# Substitutions in a nanobody designed against a DUF86 domain-containing protein

The target is a DUF86 domain-containing protein from Cytophagales, possibly represented here by a single domain.

Target sequence: MTPGEDLVHLQNIAQNILEIEGYLQEVDDYDNFTTDEADRAMIYDLLGQIGVAASLLSDDFKNQYEEIDFRVLESLRNAAYNEEMEIYHHPVWHIISKDLPYIREKIFDVKTKLEEQMDIEGGNTI

Starting nanobody: QVQLQESGGGLVQAGGSLRLSCAASGTNFRNSLMGWYRQAPGKEREFVATIKDVTDTDYADSVKGRFTISRDNAKNTVYLQMNSLKPEDTAVYYCAVFLLDPSMTLYWGQGTQVTVSS

In silico complex, binder last:
């Protein structure tokens, strides 16, 4: 149960990162991030969902894949609660524009490895 | 507990320069986003500059080209070099540190006054 559940949570994190990156094609600088309230609200919601999914990962999983900074991801759980506070807009902008691209690479590497491993282990069913 | 102490504020004529310092203590600041905000009388506190490392700096448009942020990780100290100061730069300048912890909290110093006379 736990290894399969961890992969589902990782897949959710990866999908939410891709959705944030989709919004960033139009919200392409900090000024746009501060003024586009609808897209900013969607980005904050996706960050919150990433944080929740990261918090559901098992400790064994997080210890096994130390190349991923799960503390960063888990901290995002509260990001949606700060959307109304303008003082936090720049730190959140730094996360989505500078931190997430590095974390994305590591998440996708681990996700691909685990998906291939699950295919190998489960591929013998008739 | 994070503690931040600013210094280096003062009175300066327009066109002049100041260098602000902020000493940080109380936790591991590796991977922290450190920076400066400012608050003019009757206005909201606003972003000025941030730094994570030498390749990861950001500035408010109003200060680009005039202000330079830097940090000394051995001293856990962040600096703001302010050149070509204008009267509209007059404000209380606050050191800030953003740590990625469960609360997503900005930590603040007590502020240092910068006054630019015309």

The site is largely helical. Target I87, Y88, P91 and I95 offer a hydrophobic surface to the binder's CDR3 loop, which also reaches target V72, S75 and N78, while CDR2 meets target H90, H94 and D99. Numbering is sequential along each chain and follows no antibody scheme. All structures and binding changes are computed, and none is confirmed by measurement.

Each candidate derives from the best design so far, the working design, which is initially the starting nanobody.

## L33W + T50Y + L106I

Binder L33 rests against target P91 and H94, T50 against target H90, and L106 against target I87, Y88 and P91. These substitutions decrease predicted affinity. Both aromatic rings add contacts, but I106 loses target P91 and a backbone hydrogen bond to target Y88, suggesting that bulk does not compensate for a disturbed fit.

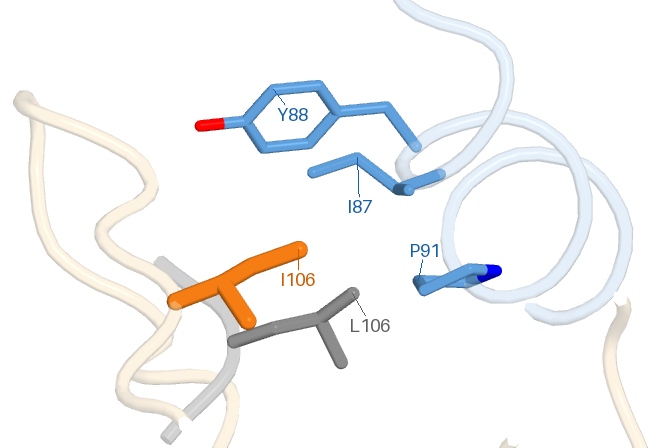
L106I beside target I87, Y88 and P91, with the old side chain gray, the new one orange and target residues blue. In every panel, a dashed line is a polar contact in that particular model; only those that persist from model to model count as bonds in the text.

## P102Q + S103Y + M104Y

The backbone of binder P102 hydrogen-bonds to target N78, S103 grazes the surface, and M104 meets target S75. Predicted binding trails that of the working design. Both tyrosines pack against the target, but binder L100 loses target V72 and I95, perhaps because the rings displace it.

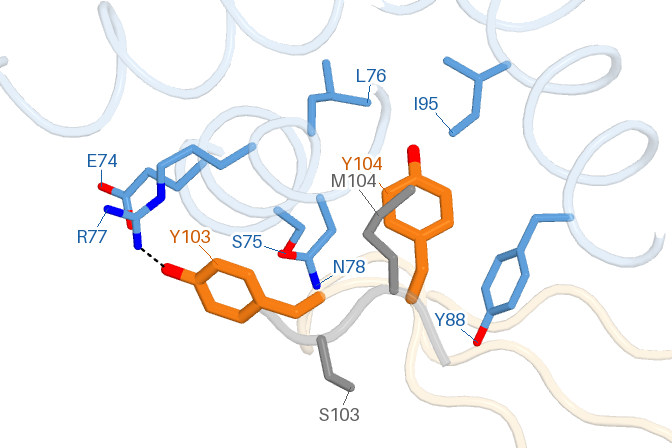
M104Y and S103Y near target S75, L76, N78, Y88 and I95.

## L33H + D56W + L100Y

Binder L33 and D56 both touch target H94, D56 with a hydrogen bond, while L100 covers target V72 and I95. In the model, this candidate plausibly binds worse. Y100 gains a hydrogen bond to target D99, but CDR2 loses its bonds to target H90 and H94, which may cost more.

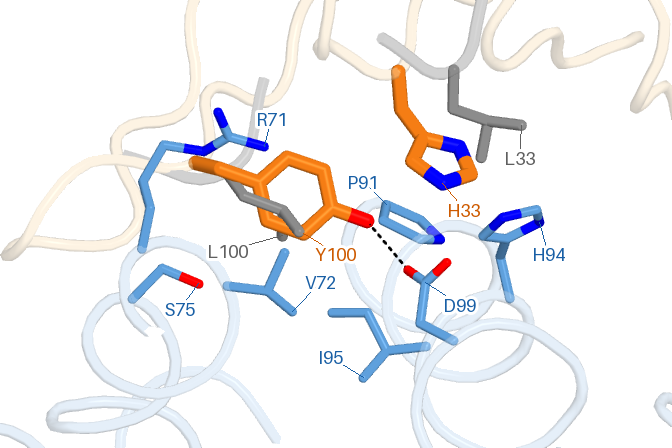
L100Y and L33H near target V72, P91, H94, I95 and D99.

## L33S + F98Y + L100I

Binder F98 lies against target Y88, P91 and I95, a surface it shares with binder L33 and L100. These substitutions sharply decrease predicted affinity. No reliable bound arrangement emerges, so the idea that added hydroxyls suit this nonpolar surface poorly remains conjecture.

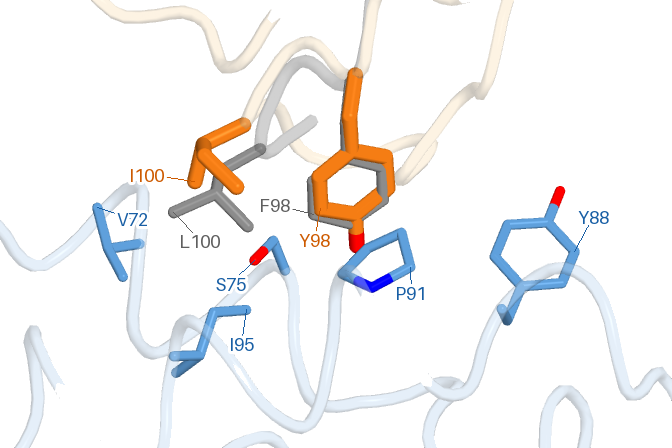
L100I and F98Y near target V72, Y88, P91 and I95.

## L33H + L100I + D101Q

Binder L33 contacts target P91 and H94, and the backbones of binder L100 and D101 bond to target S75. Computed binding falls behind that of the working design. H33 keeps its partners and Q101 reaches target R71 and V72, but I100 loses target V72, possibly because isoleucine branches closer to the backbone.

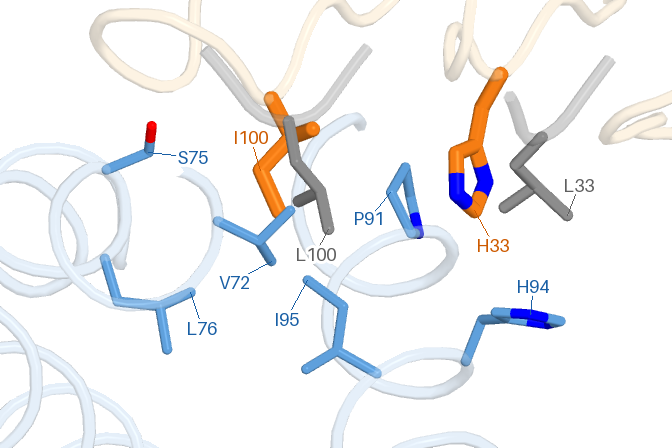
L100I and L33H near target V72, S75, P91, H94 and I95.

## L33I + S103G + L106Y

Binder L33 and L106 share target P91, while S103 skims target N78 and N82. The prediction points to weaker binding. I33 and Y106 retain the packing partners, although Y106 hydrogen-bonds to the backbone of target I87 in place of Y88. Binder P102 loses its bond to target N78, hinting at a shifted loop.

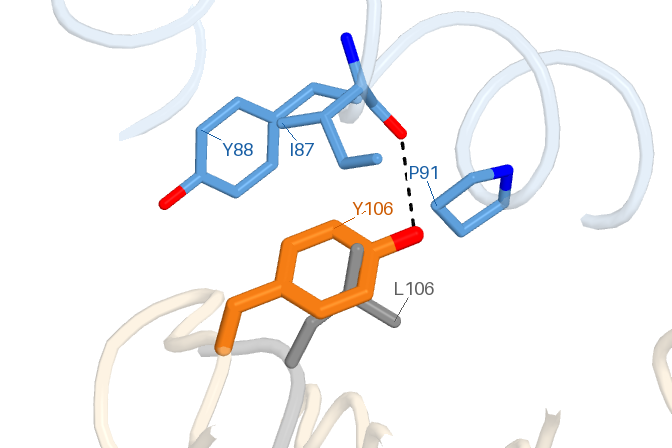
L106Y beside target I87, Y88 and P91.

## D56F + F98Y + L106K

Binder D56 hydrogen-bonds to target H94, while F98 and L106 cover target Y88 and P91. These substitutions greatly reduce expected affinity. The complex cannot be modelled with confidence, though a lysine charge on a hydrophobic patch is a possible liability.

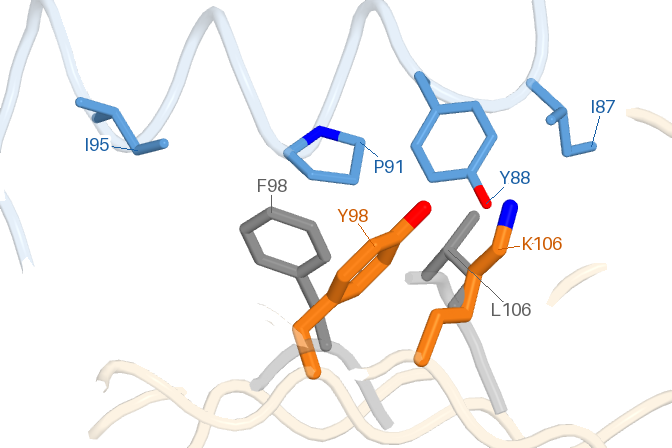
F98Y and L106K, laid onto the working design's pose, near target I87, Y88, P91 and I95.

## L100F + M104I + T105D

Binder L100 contacts target V72 and I95, M104 meets target S75, and T105 brushes target Y88. Predicted binding falls short of the working design's. I104 gains target Y88, but F100 leaves target V72 and D105 finds no stable partner, so the loop may seat less well.

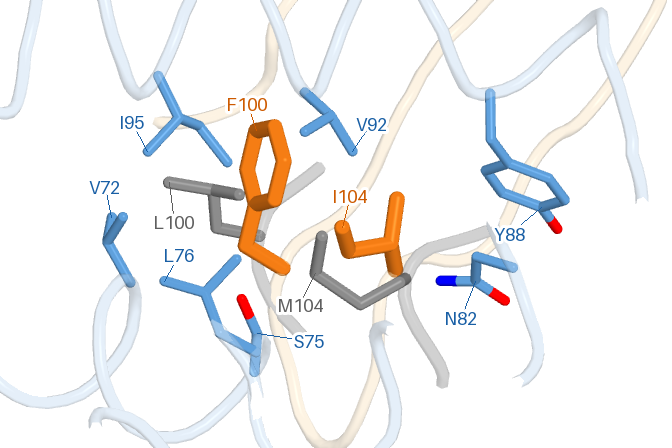
M104I and L100F near target V72, S75, Y88 and I95.

## P102L + S103R + L106Y

Binder P102 and S103 sit by target N78, and L106 spans target I87, Y88 and P91. This candidate is expected to bind worse. Its placement is too uncertain for contacts to explain why.

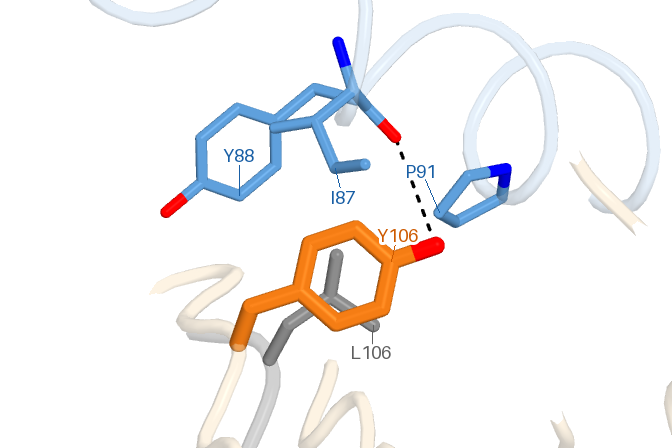
L106Y near target I87, Y88 and P91.

## L33I + D101S + P102I

Binder L33 touches target P91 and H94, while the D101 and P102 backbones bond to target S75 and N78, respectively. These substitutions lower computed affinity. Again no dependable pose is available, leaving the cause unresolved.

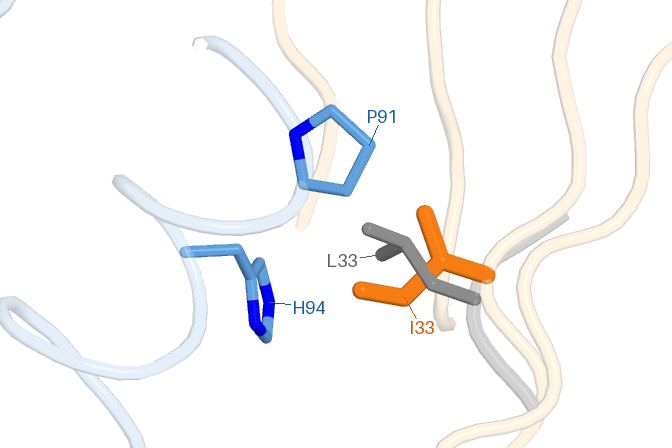
L33I beside target P91 and H94.

## I51L + D56S + P102G

Binder I51 has no persistent target contact, D56 bonds to target H94, and the P102 backbone bonds to target N78. Predicted binding surpasses that of the working design, and all three substitutions are carried forward.

L51 only grazes target H94, whereas S56 hydrogen-bonds to target H94 and D99. The G102 backbone bonds to target S75, N78 and the R71 backbone. Glycine supplies flexibility and an amide hydrogen that proline lacks, which may let the loop settle against the helix. Together the gains appear to outweigh losing the salt bridge from binder K52 to target D99 and some binder L106 contacts.

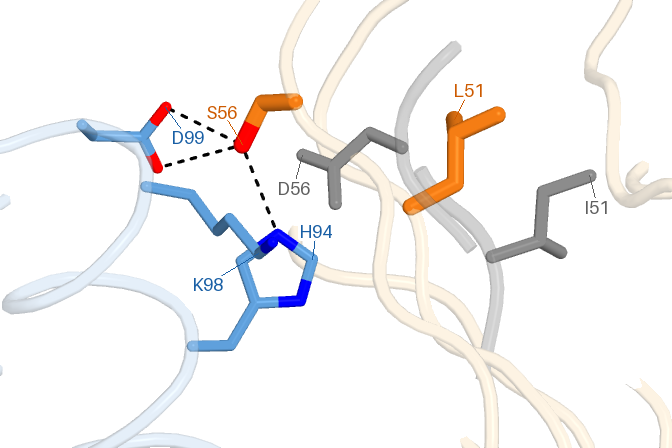
D56S and I51L near target H94, K98 and D99.

## S56L + T57N + L100D

In the new working design, S56 bonds to target H94 and D99, T57 skims target H94 and K98, and L100 contacts target V72. The model suggests much weaker binding. L56 loses the hydrogen bonds, and D100 trades nonpolar packing for a backbone bond to target R71; both changes may contribute.

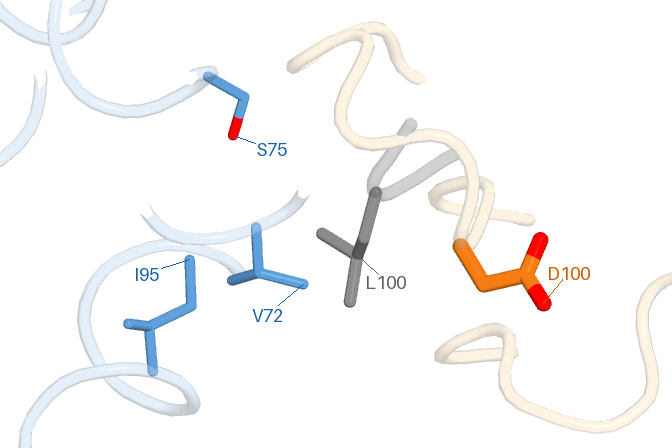
L100D near target V72, S75 and I95.

## L51T + S56T + G102L

Binder L51 brushes target H94, S56 bonds to target H94 and D99, and G102 to target R71, S75 and N78. These substitutions decrease modelled affinity. T51 loses contact, and T56 and L102 make only glancing contacts, perhaps because their added bulk prevents the approach needed for hydrogen bonding.

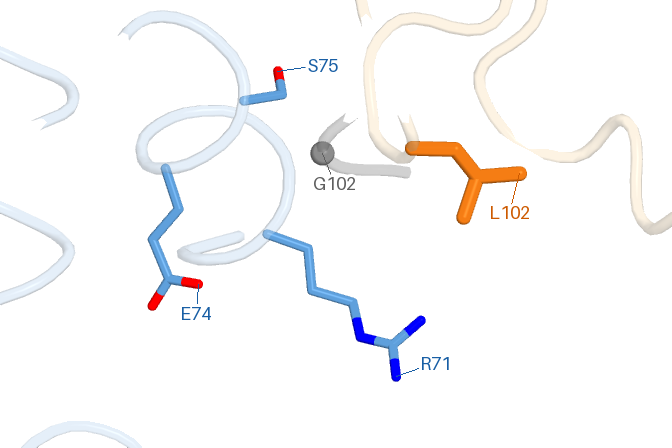
G102L beside target R71, E74 and S75.

## S56L + L99Y + L100I

Binder S56 bonds to target H94 and D99, L99 grazes target S75, and L100 meets target V72. Predicted binding lags far behind the working design's. I100 keeps its partner, but Y99 has none and L56 forms no hydrogen bonds. Binder T50 and D101 also lose bonds, making eroded polar contact a likely cause.

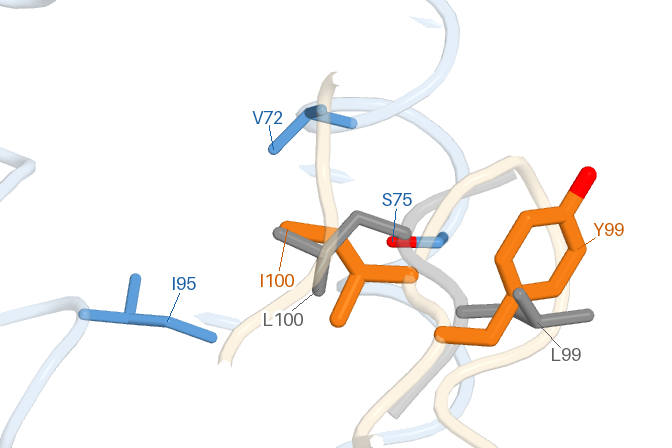
L100I and L99Y near target V72, S75 and I95.

## L33T + L99T + L100E

Binder L33 covers target P91 and H94, L99 lightly touches target S75, and L100 rests on target V72. This candidate is predicted to bind far worse. No trustworthy pose results, though replacing leucines with polar residues may remove needed hydrophobic packing.

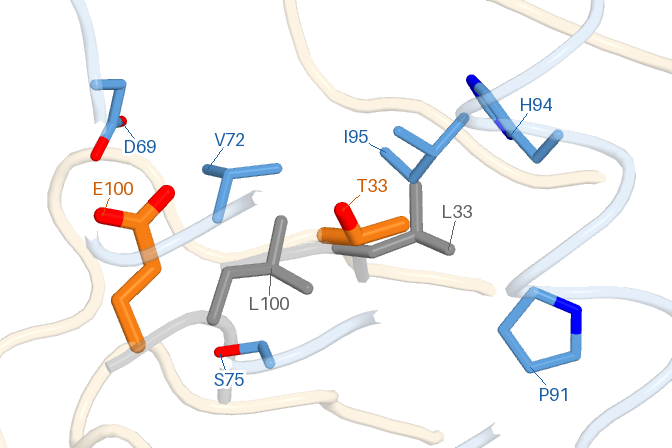
L100E and L33T, laid onto the working design's pose, near target V72, P91, H94 and I95.

## T50A + S56D + S103D

Binder T50 touches target H90 and, like S56, bonds to target H94, while S103 skims target S75 and N78. These substitutions increase predicted affinity and are retained.

A50 largely withdraws from the interface. D56 bonds to target H94 and forms a salt bridge with target K98, while D103 pairs with target R77 and bonds through its backbone to target S75. Binder K52 regains target D99. Charge complementarity probably offsets the lost contacts, including that of binder G102 with target R71, although no substitution is tested alone.

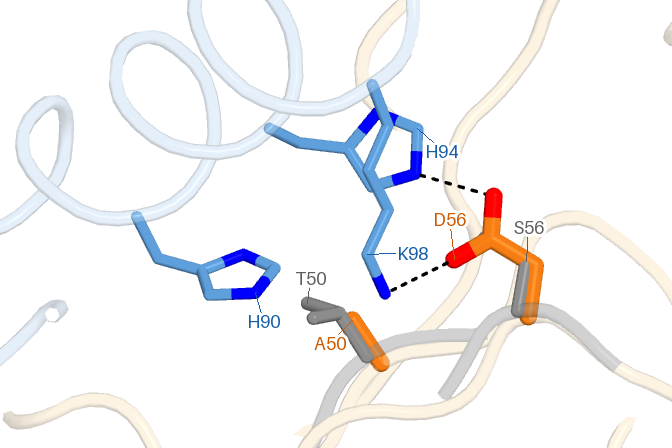
S56D and T50A near target H90, H94 and K98, with the previous binder laid onto the new pose.

## The final design: T50A + I51L + P102G + S103D

This last candidate is the best overall, with position 56 restored to its original aspartate. It is predicted to bind far better than the starting nanobody, and its modelled interface carries moderate confidence.

Final sequence: QVQLQESGGGLVQAGGSLRLSCAASGTNFRNSLMGWYRQAPGKEREFVAALKDVTDTDYADSVKGRFTISRDNAKNTVYLQMNSLKPEDTAVYYCAVFLLDGDMTLYWGQGTQVTVSS

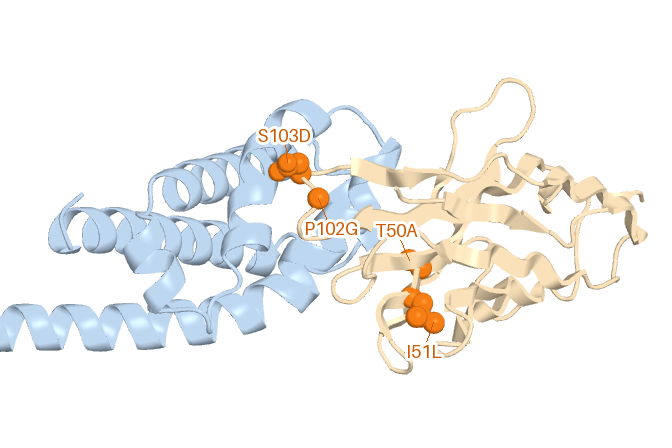
The final complex, with the target pale blue, the binder pale orange and side chains differing from the start as orange spheres.

The predictions favor a hydrophobic center formed by binder L33, F98, L100, L106 and W108 over target V72, I87, Y88, P91 and I95, with binder F47 and D58 against target H90. Around it they favor complementary charges: binder K52 opposite target D99, binder D56 and D58 opposite target K98, and binder D103 opposite target R77. The improved designs also share glycine at binder position 102 and serine or aspartate at 56.

The predictions disfavor bulky hydrophobic residues at binder positions 56 and 102, acidic residues at 100, and added aromatic bulk. Every candidate replacing binder L33, F98, L100 or L106 is predicted to bind worse, although these substitutions always come in groups, so their individual costs remain inferred.